Engineer: The target is a radical SAM core domain-containing protein from Thermoprotei.

Target sequence: MVSRDEYLLVGGWKEVSLVDVLGYSSFTLWLSRCNLRCPWCSNYSLATGRIGKKVKISEIVELVKEAEAFVDYFHVTGGEPTLQVKPLRRLLLRVKSETSLLLSVDTNATIPKAVEELVPILDHIAIDIKAPLSDPRKYAKATGMSERFMKYVLPRIKESVVIASAVPFLELRTTLVPGLISCVDVAKVVEELESLLPPVRGRLVYVVQQFIPYEGVEGPYSEAKATPAEYVKRCAEEVATCSSRFEIYYRTLEEGVQRVRPLKLDACHK

Starting nanobody, numbered sequentially along the chain: QVQLQESGGGLVQPGGSLRLSCAASGTIFDLFFMGWYRQAPGKERELVASIISEDDAIYAESVEGRFTISRDNVKNTLYLQMNSLKPEDTAMYYCRDERRQSWGQGTQVTVSS

Analyst: All structures and changes in binding here are computed, not measured.

Engineer: What does Q101H do in the binder's CDR3?

Analyst: It is predicted to be beneficial. Gln101 hydrogen-bonds to the backbone of the target's Gly144. Histidine keeps that bond and also rests against the target's Met145, so the ring probably helps by offering both a polar edge and a packing surface. This candidate becomes the working design.

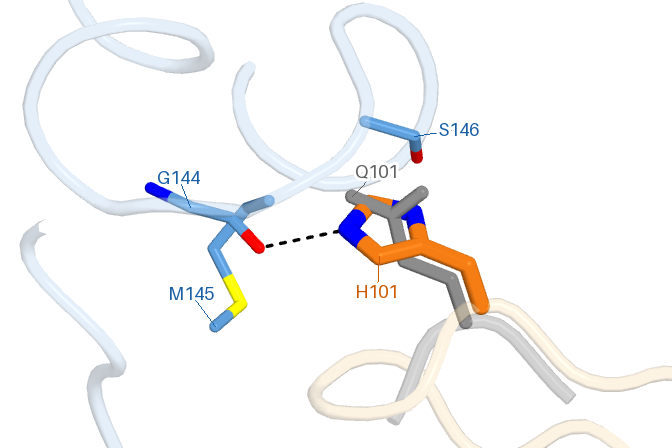
Q101H near the target's Gly144, Met145 and Ser146, with the old side chain gray, the new one orange and target residues blue. Throughout, dashed lines are the polar contacts of just the one model drawn; the description keeps to bonds found in a majority of the models.

Engineer: How about I52N in CDR2?

Analyst: The prediction is strongly deleterious. Ile52 lies against the target's Ile111, and with asparagine the binder has no reliable placement. A polar amide is likely a poor partner for that hydrocarbon surface. Ile52 stays.

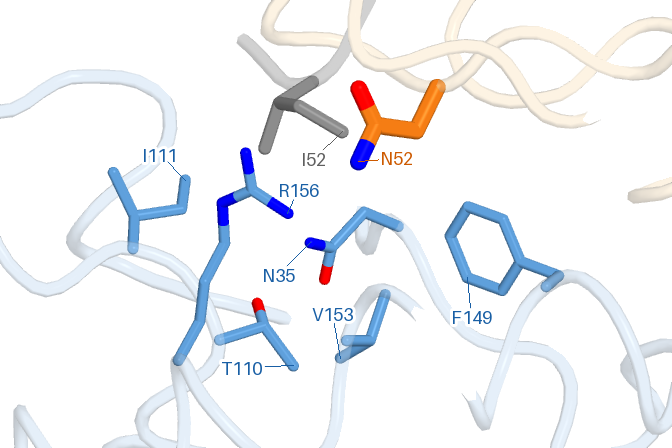
I52N with the target's Asn35, Ile111 and Phe149 among the residues shown.

Engineer: And R99K, in CDR3?

Analyst: That swap is predicted to be neutral. Arg99 hydrogen-bonds to the target's Cys34 backbone and leans on Asn35, Arg37 and Met145. Lysine retains only the Asn35 and Arg37 contacts, but it also avoids the close approach of like charges at Arg37, which may offset the losses. The working design keeps arginine.

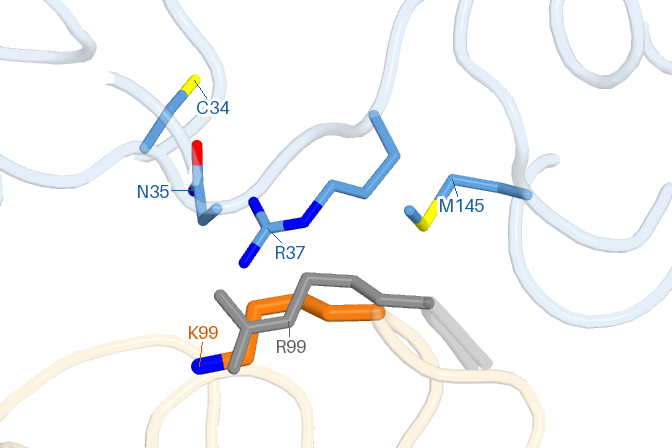
R99K beside the target's Cys34, Asn35, Arg37 and Met145.

Engineer: What happens with A57S in CDR2?

Analyst: It comes out neutral in the prediction. Ala57 only grazes the target's Arg156, while Ser57 bonds to it through the binder's backbone, which needs no particular side chain. Elsewhere, the binder's Asp30 loses its salt bridge to the target's Arg33. With no net gain, alanine remains.

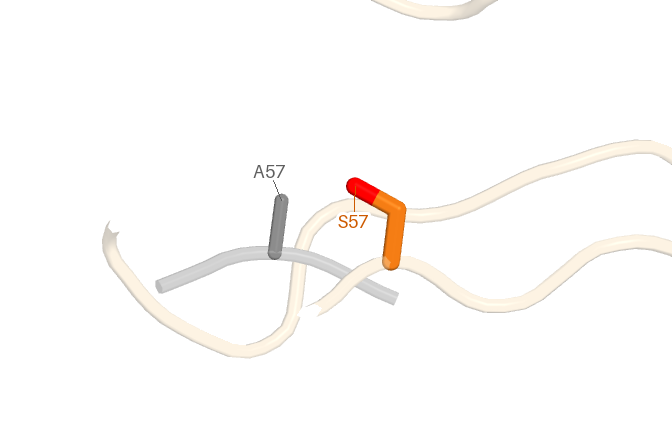
A57S, with no target residue near enough to be drawn.

Engineer: Back in CDR3, what about R96Q?

Analyst: R96Q is predicted to be deleterious. Arg96 merely brushes the target's Ser146, and glutamine makes no consistent contact with the target. So small a loss doesn't explain the result. Arginine might help shape the binder's own loop, and it is retained.

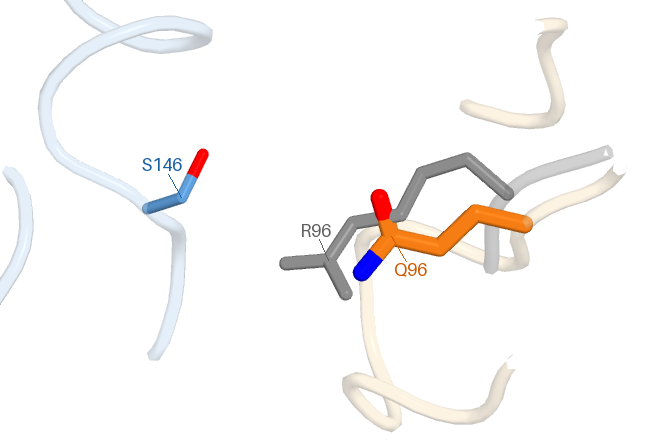
R96Q near the target's Ser146.

Engineer: How does D56W fare in CDR2?

Analyst: It is expected to be highly deleterious. Asp56 forms a salt bridge with the target's Arg156, and the tryptophan candidate yields no trustworthy complex. Losing the charge and adding a large ring could each be responsible, and this swap cannot separate them. Aspartate stays.

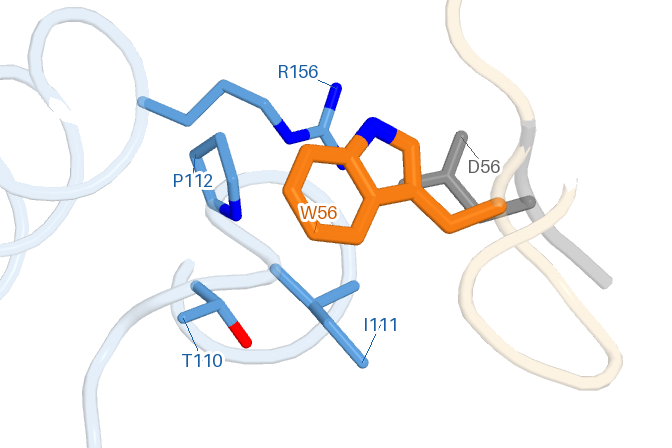
D56W laid onto the earlier design's pose, near the target's Thr110, Ile111, Pro112 and Arg156.

Engineer: What about reversing a CDR3 charge with E98R?

Analyst: A strongly deleterious effect is predicted. Glu98 hydrogen-bonds to the target's Ser146 and sits against Phe149. With arginine, no dependable binding arrangement emerges. Its longer, positive side chain presumably cannot reproduce glutamate's fit or accept the same hydrogen bond, so the swap is dropped.

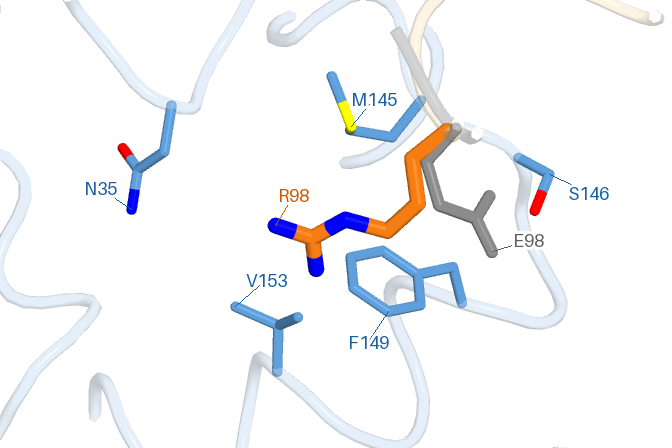
E98R laid onto the earlier design's pose, with target residues including Met145, Ser146 and Phe149.

Engineer: And S53N, in CDR2?

Analyst: This one is predicted to be severely deleterious. Ser53 lightly touches the target's Leu83 and Ile111. Asparagine presses on Ile111, while the binder's Phe29 loses contact with the target's Gly49 and Arg50. A larger polar group may sit badly on that nonpolar patch, though the contacts hardly account for so large a drop. We keep serine.

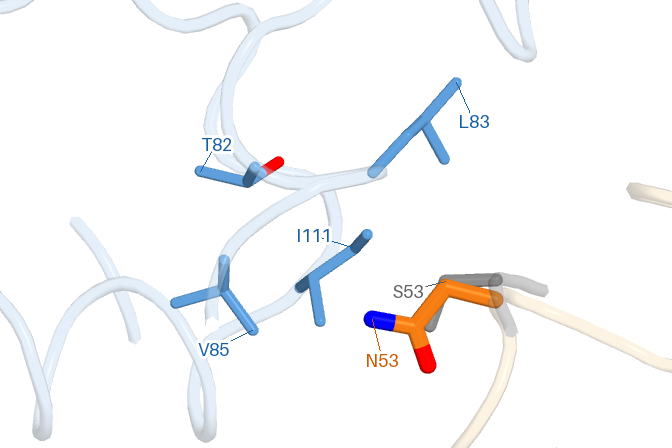
S53N beside the target's Thr82, Leu83, Val85 and Ile111.

Engineer: What does E98L do in CDR3?

Analyst: Leucine, too, is predicted to be strongly deleterious. It could in principle pack against the target's Phe149, but it cannot hydrogen-bond to Ser146, and the binder's placement becomes uncertain. Together with the arginine result, this suggests the site prefers glutamate's combination of shape and acidic tip. Glu98 remains.

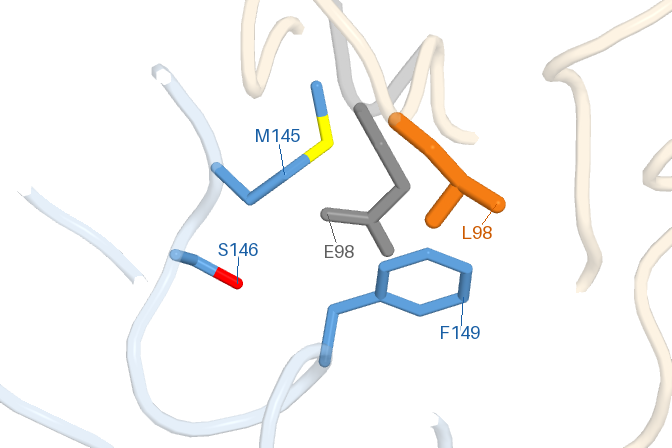
E98L laid onto the earlier design's pose, by the target's Met145, Ser146 and Phe149.

Engineer: Turning to CDR1, how is F33P?

Analyst: The swap is predicted to be deleterious. The binder's Phe33 contacts the target's Asn35, Leu36, Met145 and Phe149, and proline keeps all but Leu36. Nearby, the binder's Phe29 loses its backbone hydrogen bond to the target's Arg33. Proline restricts the backbone and lacks an amide hydrogen, so it may distort the loop. It is not adopted.

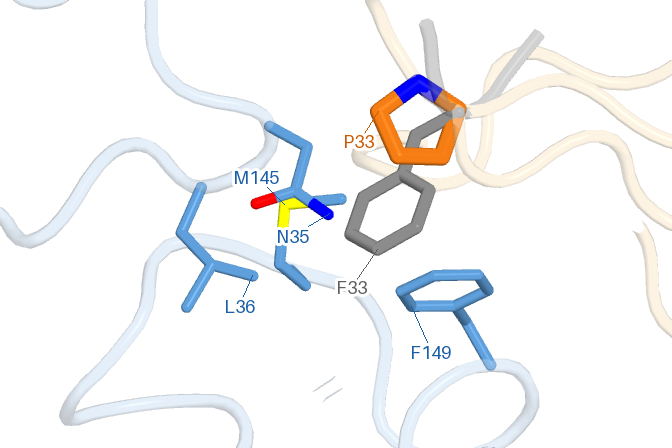
F33P among the target's Asn35, Leu36, Met145 and Phe149.

Engineer: What about D55E in CDR2?

Analyst: It is deleterious, according to the prediction. Both acids lie against the target's Lys86 and form a salt bridge with it. The binder's framework Leu47 loses touch with the target's Phe149, so the extra methylene may shift the fit, but the cause is unclear. The working design keeps Asp55.

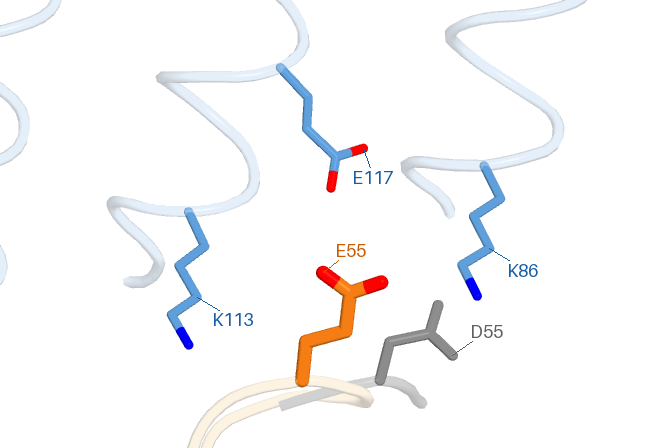
D55E with the target's Lys86, Lys113 and Glu117.

Engineer: And S50V, also in CDR2?

Analyst: A neutral outcome is predicted. Serine and valine both rest on the target's Phe149. Valine's more hydrophobic surface should suit that ring, but the binder's Glu98 loses its hydrogen bond to the target's Ser146, and the effects may cancel. Serine stays.

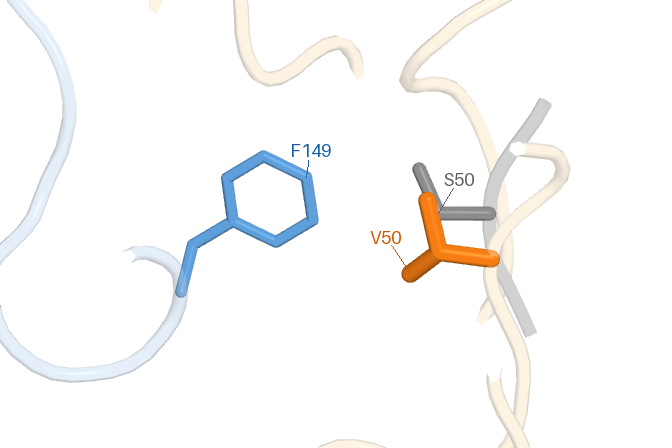
S50V next to the target's Phe149.

Engineer: What comes of F33H in CDR1?

Analyst: Histidine here is predicted to be highly deleterious. In place of phenylalanine's contacts with the target's Asn35, Leu36, Met145 and Phe149, there is no convincing docked arrangement. One possible reason is that histidine keeps much of the bulk while bringing polar nitrogens into a mostly nonpolar site. The working design is unchanged.

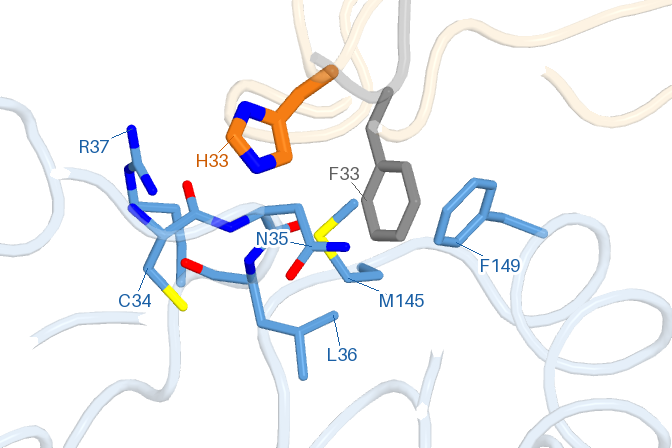
F33H with target residues including Asn35, Leu36, Met145 and Phe149.

Engineer: How about F29S in the same loop?

Analyst: F29S is predicted to be beneficial. Phe29 lies across the target's Thr48, Gly49 and Arg50. Serine gives up that packing, keeps the backbone bond to the target's Arg33 and adds a hydrogen bond to the Thr48 backbone, although the binder's Asp30 loses its salt bridge. This target loop seems better served by a small hydroxyl than a ring. Ser29 joins His101 in the working design.

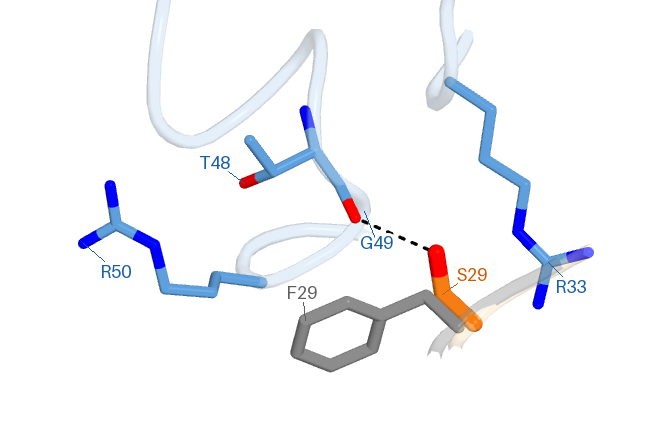
F29S near the target's Arg33, Thr48, Gly49 and Arg50.

Engineer: What does D55Y do in CDR2?

Analyst: The prediction is neutral. In the current working design, Asp55 is only in glancing contact with the target's Lys86 and Lys113. Tyrosine spreads over the target's Gln84, Val85 and Lys86, and the binder's Glu54 gains a salt bridge to the target's Arg4. The added contact brings no net gain, though it shows that a charge is not essential here. Aspartate is kept.

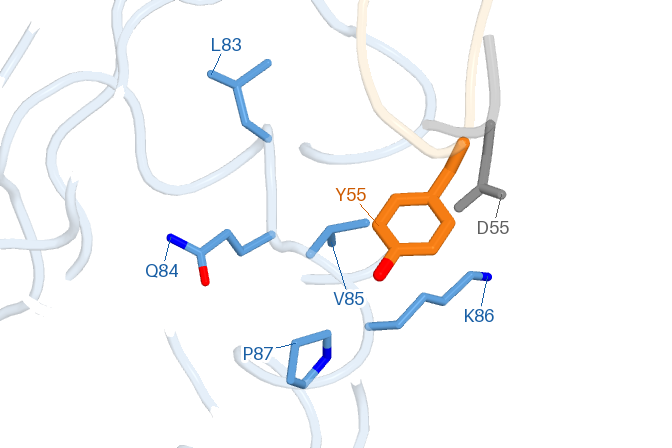
D55Y alongside the target's stretch from Leu83 to Pro87.

Engineer: And H101S in CDR3?

Analyst: That is predicted to be deleterious. Histidine bonds to the target's Gly144 backbone and packs against Met145, whereas serine scarcely reaches Gly144. The binder's Ser29 also loses its bond to the target's Thr48. Glutamine and histidine both reach Gly144, so serine is probably too short. His101 stays.

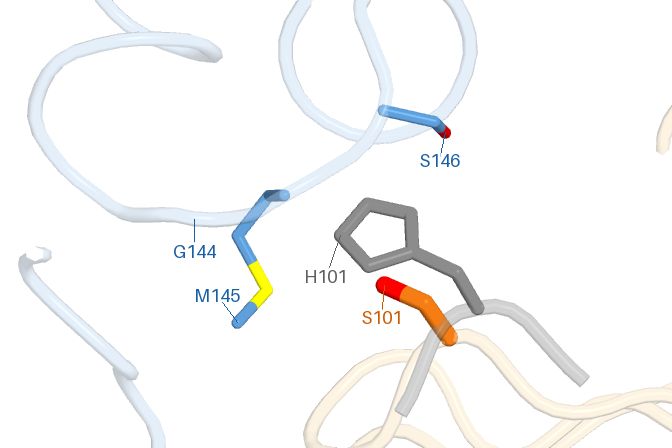
H101S near the target's Gly144, Met145 and Ser146.

Engineer: What about F33A in CDR1?

Analyst: It is predicted to be strongly beneficial. Alanine gives up the ring's packing on the target's Asn35, Leu36, Met145 and Phe149, leaving only faint contact. However, the binder's Ile52 gains a backbone hydrogen bond to Asn35 and packs against Phe149, while losing touch with the target's Arg156. The binder's Asp30 also recovers its salt bridge to the target's Arg33.

Removing the ring plausibly lets the neighboring residues settle closer. Histidine would still be bulky, and proline, though small, constrains the backbone, which may be why neither helps. Ala33 enters the working design.

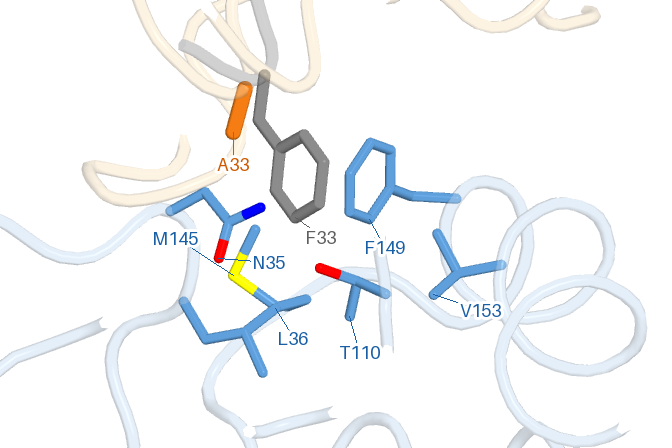
F33A with target residues including Asn35, Leu36, Met145 and Phe149.

Engineer: Which design is best overall?

Analyst: The one combining Q101H, F29S and F33A. It is predicted to bind far better than the starting nanobody, and its interface is modelled with confidence.

Final sequence: QVQLQESGGGLVQPGGSLRLSCAASGTISDLFAMGWYRQAPGKERELVASIISEDDAIYAESVEGRFTISRDNVKNTLYLQMNSLKPEDTAMYYCRDERRHSWGQGTQVTVSS

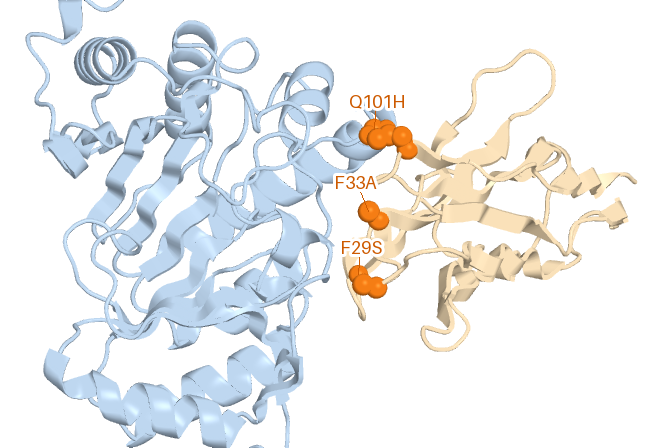
The whole final complex, with the target pale blue, the binder pale orange and the side chains that differ from the start as orange spheres.

Engineer: So what does this target want from a binder?

Analyst: The predictions favor a hydrophobic center with well-placed polar contacts around it. The binder's Ile52 covers the target's Ile111 and Phe149, while framework Leu47 lies against Phe149 and Tyr152. Acids are favored at binder position 56, facing the target's Arg156, and at 98, by the target's Ser146 and Phe149. Histidine at 101 has the reach and surface to engage the target's Gly144 and Met145.

Elsewhere, the predictions favor small side chains on the binder: alanine at 33, serine at 29 to bond with the target's Thr48 backbone, and serine at 53. Arg96 is worth keeping despite its slight contact. There is some freedom at 50, 57 and 99, and position 55 tolerates tyrosine, though glutamate fares worse than aspartate.

The predictions argue against asparagine at binder positions 52 and 53, tryptophan at 56, arginine or leucine at 98, histidine or proline at 33, and a short serine at 101. A side chain with many contacts is not necessarily the best choice, since trimming it may let its neighbors fit better.